Scientist: The target is a bacterial ABM domain-containing protein.

Target sequence: MVVKVMIKRKIKEGKAREVFALLNKFRSDAMNQRGYISGETLINHDDPMEILVVSMWQGMENWLKWKENPERLANETLLEKWLEGPTTYVSYVYSTYYAQFAKKK

Starting binder: GPKTVDEIGREMVIIEFEDFVPESFRLARRLRAAERSGASAEEIDDLRWKADNYARNLQVMRRNNAGDGAEEFEAILAAQ

Predicted complex (target, then binder):
């Protein structure tokens, strides 16, 4: 079942280049993971220091394998020093209609 | 004046696209060569899903940057 993962981060002033460089590395590495579908980086219109990564995966197990990858975790730790507060993760699945339709296949 | 977060983010997306385009073309060529030579099903499967990932995400980048930056993305593609 396809999952959309919302990854929210707030950047410290003056640290945008460092943060986006690590985000580019995260996506480059994710492109080589089974089950990755796509990723987009969005900026909060009303708070430009807040960014949202929308990541799509073929299944929750594919996302969790990548999320818990040791190299990814190490880079996430490095990233924390450039952030205001913790990174938040929220996972969504498509509505019941989509899940029901995918189940019949 | 100093660059905004949005301006820096856009510069970094362009760099990302410049890195991904040659790899996407290389994977497509490798996949076709593997199919023609009768490579193992495992090797063909590995190349196919990676090639699909790159192709799909390049299209997402182009779609999301169809405005002012579109010329930069199209120039990178034309250079291949």
């Amino acid at each position: 079942m396809v999952v959309k993962v919302m990854i929210k981060r707030k950047i410290k002033e003056g640290k945008a280049r460092e943060v986006f460089a690590l985000l580019n590395k995260f996506r480059s590495d994710a492109m080589n993971q089974r089950g990755y579908i796509s990723g987009e980086t969005l900026i909060n219109h009303d708070d430009p220091m807040e960014i949202l990564v929308v990541s799509m995966w073929q299944g929750m197990e594919n996302w969790l394998k990548w999320k818990e990858n040791p190299e990814r975790l190490a880079n996430e730790t490095l990233l924390e020093k450039w952030l205001e507060g913790p990174t938040t993760y929220v996972s969504y699945v498509y509505s019941t209609y989509y899940a029901q339709f995918a189940k019949k296949k | 004046g100093p660059k905004t977060v949005d301006e820096i983010g856009r510069e970094m997306v362009i760099i990302e696209f410049e890195d991904f385009v040659p790899e996407s073309f290389r994977l497509a060529r490798r996949l076709r060569a593997a199919e023609r030579s009768g490579a193992s099903a495992e090797e063909i499967d590995d190349l196919r899903w990676k090639a699909d990932n790159y192709a799909r995400n390049l299209q997402v980048m182009r779609r999301n940057n169809a405005g002012d930056g579109a010329e930069e993305f199209e120039a990178i593609l034309a250079a291949q």

All structures and binding outcomes here are computed predictions, not measurements.

The first candidate combines I8E, G9F and W49Q. The binder's Ile8 rests against the target's Ala16 and Arg17, Gly9 grazes target Phe20, and Trp49 lies on target Asn32, Gln33 and Arg34.

Colleague: Predicted binding is far weaker, and the binder has no reliable placement. Losing two nonpolar contact residues may be responsible, but the substitutions can't be judged separately.

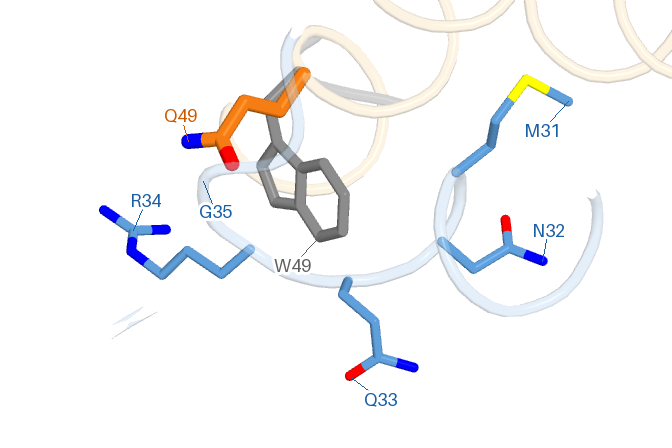
W49Q near target residues Met31 to Gly35, with the old side chain gray, the new one orange and the target's residues blue. Throughout, dashed lines are the polar contacts of just the one model drawn; the text counts only contacts that most of the models share.

Scientist: What about I15L? Ile15, in the binder's first helix, makes no lasting contact with the target.

Colleague: It ranks about level with the starting design. Leucine doesn't engage the target either, so Ile15 stays.

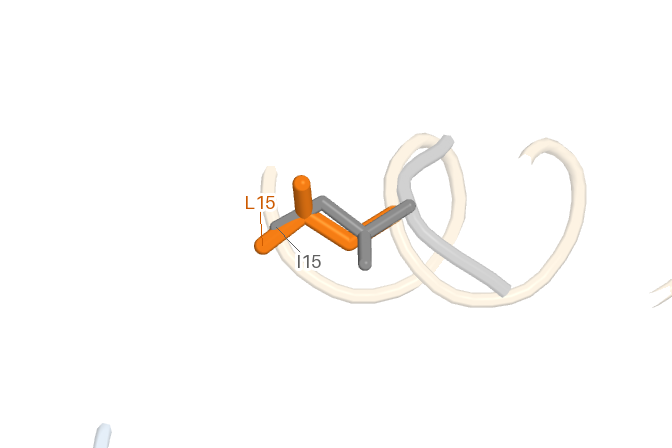
I15L, with no target residue near enough to draw.

Scientist: And V60I? Val60, in the binder's second helix, leans on Glu40 in a target strand.

Colleague: Predicted affinity increases, making this the best design so far, and Ile60 carries forward. It meets the same glutamate. Its extra carbon probably covers the nonpolar stem of Glu40 more fully, while keeping valine's branched shape.

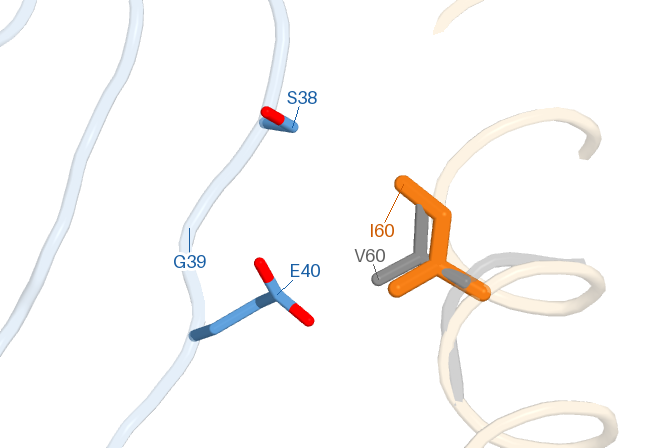
V60I beside target Ser38, Gly39 and Glu40.

Scientist: One helical turn back is R56N. The binder's Arg56 lies against target Ile37 and hydrogen-bonds to its backbone.

Colleague: That candidate is less likely to bind, by the model. Asparagine keeps the hydrogen bond but loses the packing, which suggests that arginine's long chain contributes as well as its polar tip.

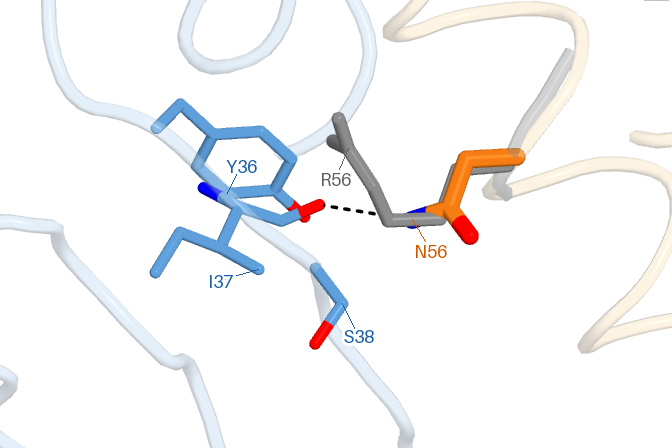
R56N beside target Tyr36, Ile37 and Ser38.

Scientist: What does I8T do alone, where the binder's isoleucine meets target Ala16 and Arg17?

Colleague: It brings a large predicted loss, with no dependable binding arrangement. Threonine is branched like isoleucine, but smaller and polar. Together with the earlier glutamate candidate, this suggests that the position needs a hydrophobic side chain against the alanine and the arginine's stem.

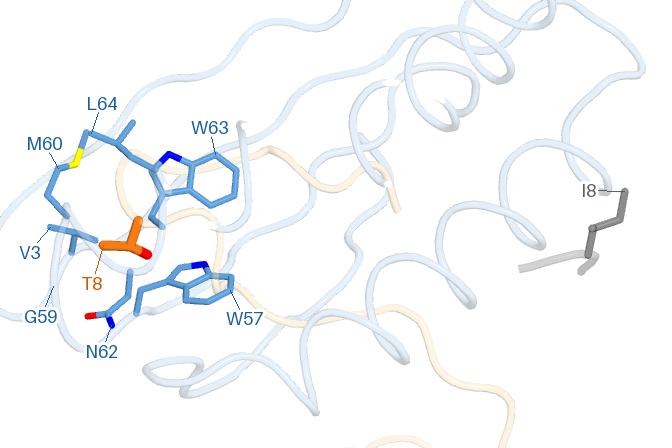
I8T, with the variant overlaid on the earlier design's pose and target residues including Val3, Trp57, Met60 and Trp63 drawn.

Scientist: Now take G9F, M12V and R56I together. Gly9 skims target Phe20, and Arg56 holds target Ile37. Met12 sits on target Phe20 and Ala21, with its backbone hydrogen-bonded to target Asn24.

Colleague: This ranks far below the best design so far. Phe9 reaches target Phe20, Thr41 and Ile43, but Val12 loses Ala21 and the hydrogen bond, though it touches Phe20 and Asn24. Ile56 hardly reaches Ile37. The binder's Val5 and Glu16 also lose packing, against target Ala16 and Arg27 respectively. Shortening two long side chains may be the cost, though no single cause is isolated.

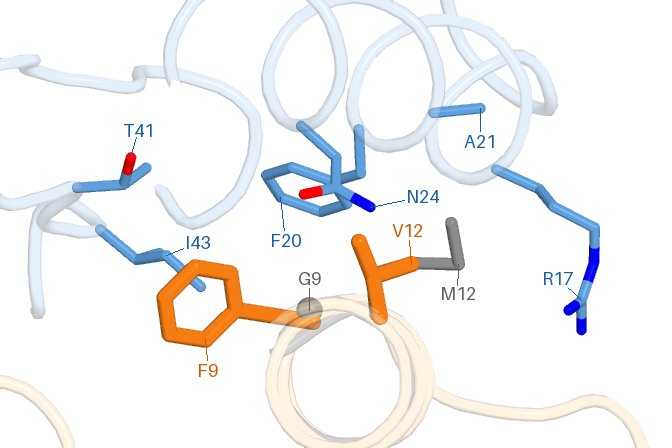
M12V and G9F among target Arg17, Phe20, Ala21, Asn24, Thr41 and Ile43.

Scientist: How about I60L, swapping the isoleucine on target Glu40 for its isomer?

Colleague: Predicted affinity decreases sharply. Leucine leaves Glu40 and only brushes target Ser38. Valine and isoleucine both branch next to the backbone, whereas leucine branches farther out, so shape seems to matter more here than hydrophobicity alone.

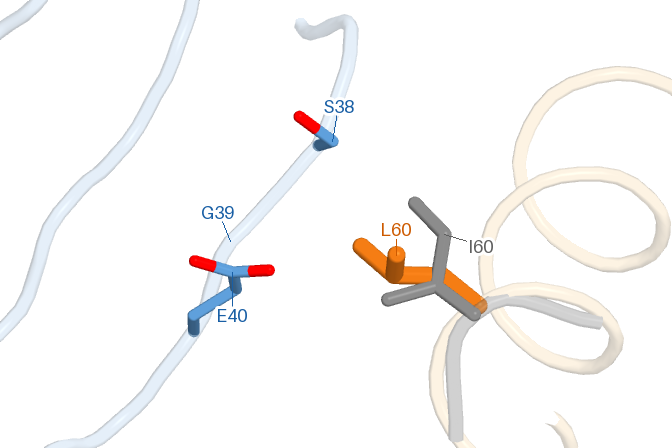
I60L beside target Ser38, Gly39 and Glu40.

Scientist: Consider K3L, I8T and N57Y. Lys3, in a binder loop, is near the similarly charged target Arg17, and Ile8 contacts target Ala16 and Arg17. Asn57 nestles against target Met31 and Ser38 and hydrogen-bonds to the backbone of Ile37 and Gly39.

Colleague: The model makes this much less likely to bind and finds no convincing placement. I8T does that by itself, so we learn little about the other two. Tyrosine would probably struggle to reproduce asparagine's backbone bonds, but that is an inference from chemistry.

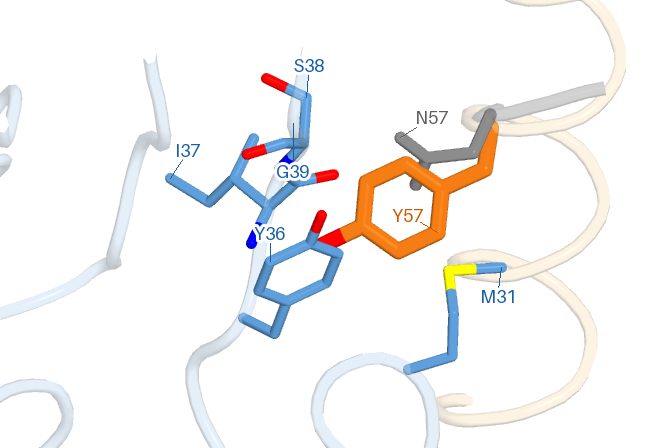
N57Y near target Met31 and Tyr36 to Gly39, with the variant overlaid on the earlier design's pose.

Scientist: What of K3I, W49Y and N53I? Lys3 neighbours target Arg17, Trp49 covers target Asn32 to Arg34, and Asn53 hydrogen-bonds to the backbone of target Met31.

Colleague: The predicted loss is large, and the binder's position becomes uncertain. Tyrosine offers less ring surface than tryptophan, and isoleucine's side chain can't hydrogen-bond. Either could outweigh any relief of charge repulsion at position 3.

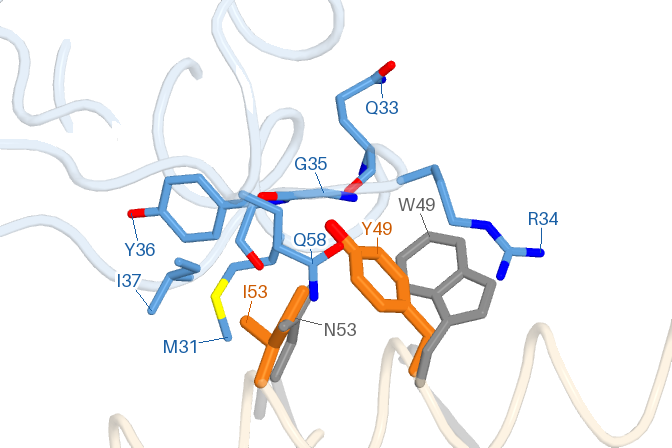
W49Y and N53I near target Met31, Gln33, Arg34 and Tyr36, with the variant overlaid on the earlier design's pose.

Scientist: Next come D6E, M12L and Y54A. Asp6 just reaches target Ile43, Met12 contacts target Phe20, Ala21 and Asn24, and Tyr54 rests on target Met31.

Colleague: Binding is predicted to be much weaker. Glu6 meets target Pro48, and Leu12 keeps methionine's contacts while adding Arg17. But Ala54 no longer holds Met31, the binder's Glu16 loses packing against target Arg27, and the binder's Phe20 slips off Arg27 and Ser28. Removing the tyrosine ring may loosen that whole patch, although the other substitutions could contribute.

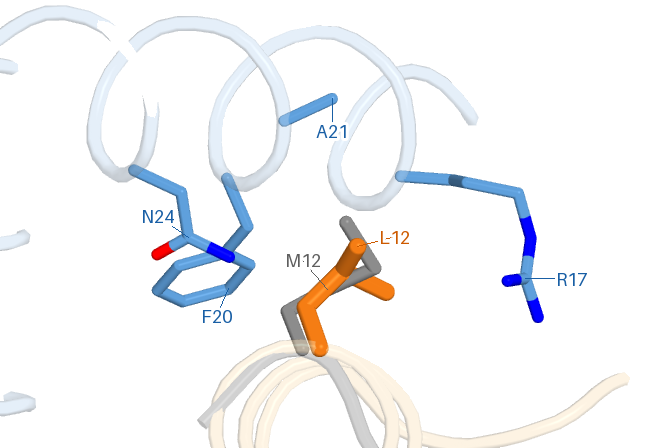
M12L among target Arg17, Phe20, Ala21 and Asn24.

Scientist: And G9F with E16Q and D46N? Gly9 has only a glancing contact with target Phe20. Glu16 lies against target Asn24 and Arg27, forming a salt bridge with the arginine, and Asp46 is at the fringe of target Arg34.

Colleague: This is a predicted gain, and all three carry forward into the best design so far. Phe9 settles against target Phe20, Thr41 and Ile43, plausibly filling space that glycine leaves empty. Gln16 keeps its packing and trades the salt bridge for a hydrogen bond to the backbone of Asn24. Asn46 hydrogen-bonds to Arg34. None can take sole credit, but the earlier losses involving G9F may well come from its companion substitutions.

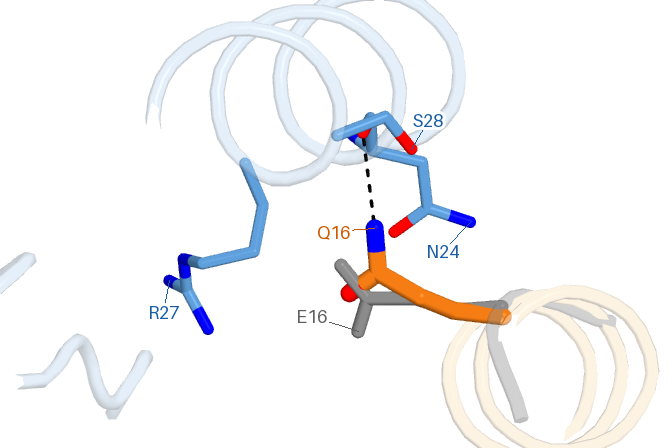
E16Q beside target Asn24, Arg27 and Ser28.

Scientist: What happens with F20H? The binder's own Phe20 lies across Arg27, Ser28 and Met31 on a target helix.

Colleague: It ranks much lower. Histidine hydrogen-bonds to Ser28 and still touches Met31, but loses Arg27. The new bond apparently can't replace what a larger, nonpolar ring provides.

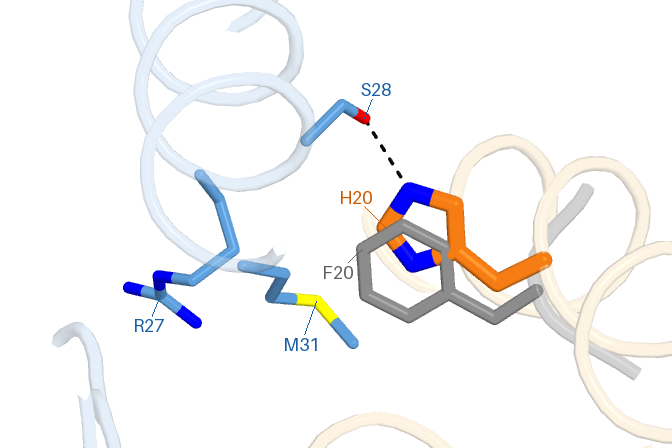
F20H beside target Arg27, Ser28 and Met31.

Scientist: Suppose E11L and I15L accompany F20H. Glu11 forms a salt bridge with target Arg17, Ile15 has no regular partner, and the binder's Phe20 covers target Arg27, Ser28 and Met31.

Colleague: Predicted affinity falls steeply, and the binder shifts. Leu11 meets target Ala16, Arg17 and Phe20, while Leu15 reaches target Phe20 and Asn24. His20 moves off Met31, lying against Asn24, Arg27 and Ser28 and hydrogen-bonding to the Asn24 backbone. The binder's Ile8 and Met12 gain contacts, but its Val5 loses target Ala16 and Phe20. The new contacts seem to reflect displacement more than a better fit, and F20H is already costly alone.

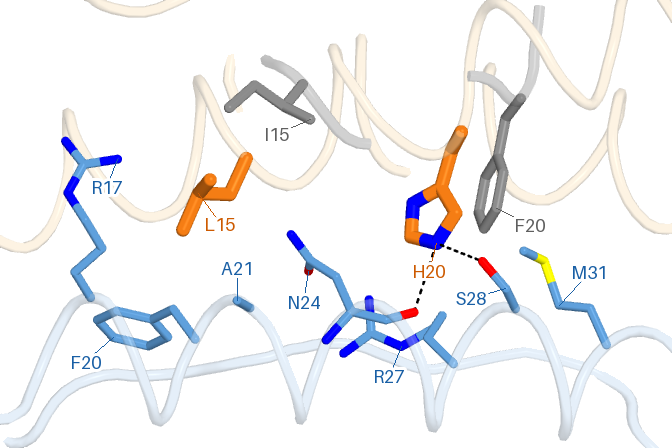
F20H and I15L near target Arg17, Phe20, Asn24, Arg27, Ser28 and Met31.

Scientist: What about I15L by itself on the best design so far, where Ile15 still has no steady partner?

Colleague: Predicted binding is essentially unchanged, so it isn't kept. Leu15 makes no lasting contact, suggesting that its contacts in the previous candidate depend on the shifted pose.

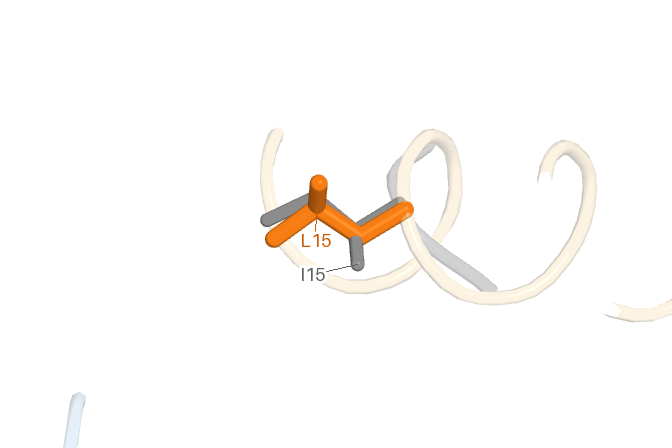
I15L, with no target residue within drawing range.

Scientist: And E11L alone, replacing the glutamate paired with target Arg17?

Colleague: By the model, that is far less likely to bind. Leucine touches target Ala16, Arg17 and Phe20, but the salt bridge is gone. The binder's Ile8 also loses target Ala16, and Met12 loses its hydrogen bond to target Asn24. The charge pair probably helps keep the first helix aligned.

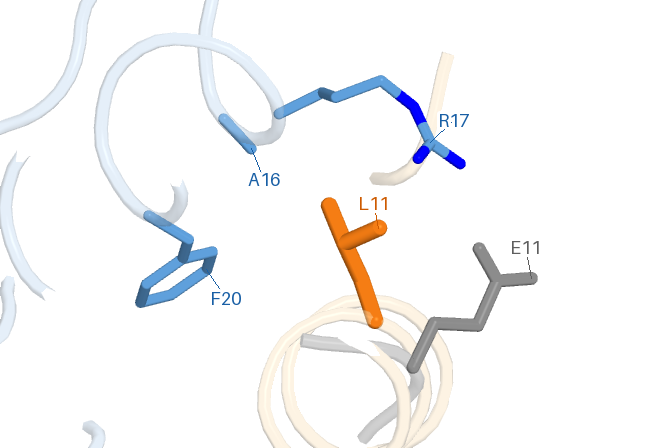
E11L beside target Ala16, Arg17 and Phe20.

Scientist: How does N53Y fare? In the best design so far, Asn53 hydrogen-bonds to the backbone of target Met31 and Tyr36.

Colleague: Predicted binding is far weaker, with no trustworthy pose. A small amide seems suited to this stretch of target backbone. Tyrosine is probably too bulky and, like the earlier isoleucine, unable to reproduce those bonds.

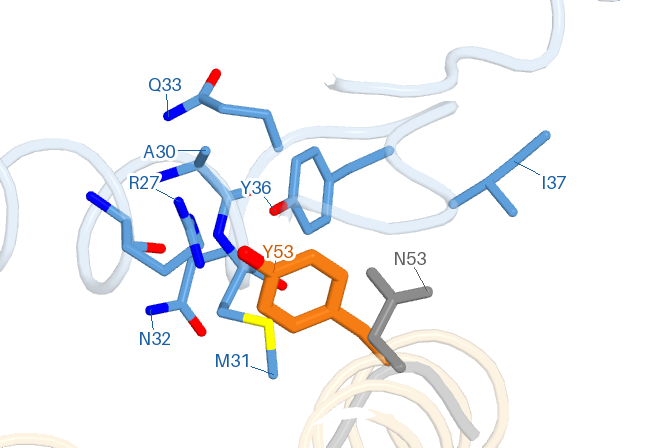
N53Y near target Met31, Asn32, Gln33 and Tyr36, with the variant overlaid on the earlier design's pose.

Scientist: What about E18Q? Glu18, in the binder's first helix, has no persistent target contact.

Colleague: The ranking hardly moves, and Glu18 stays. Glutamine makes no steady contact either, so this charge appears to matter little.

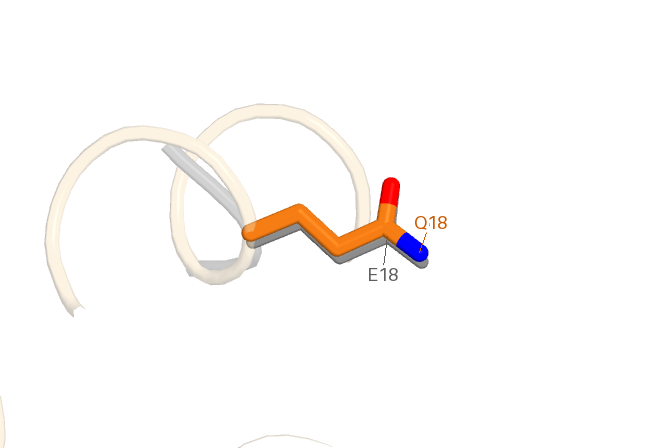
E18Q, with no target residue close enough to show.

Scientist: Which design is best overall?

Colleague: The one carrying G9F, E16Q, D46N and V60I. It ranks far above the start, with a confidently predicted interface.

Final sequence: GPKTVDEIFREMVIIQFEDFVPESFRLARRLRAAERSGASAEEIDNLRWKADNYARNLQIMRRNNAGDGAEEFEAILAAQ

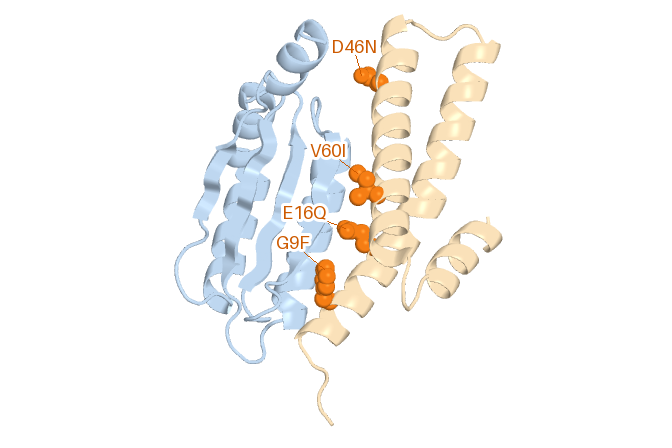
The final complex, with the target pale blue, the binder pale orange and the side chains that differ from the start as orange spheres.

Scientist: So what does this target want from a binder?

Colleague: On the binder's first helix, the predictions favor hydrophobic Val5, Ile8, Phe9 and Met12 around target Ala16, Arg17, Phe20 and Ile43. They favor acidic Glu11 opposite Arg17, and a nonpolar ring at binder position 20 across target Arg27, Ser28 and Met31.

On the second helix, they favor small amides at 53 and 57 to bond with the target backbone, a long arginine at 56 against Ile37, and isoleucine at 60 against Glu40, which also pairs with the binder's Arg63 and Asn64. Trp49 and Tyr54 cover the target from Met31 to Arg34. Phe9, Gln16 and Asn46 are supported only as a set, and positions 5, 12, 49, 54 and 57 are never varied alone.

The predictions argue against polar residues at 8, histidine at 20, tyrosine at 53, a shorter side chain at 56, leucine at 60, and giving up the Glu11 salt bridge for extra hydrophobic contact.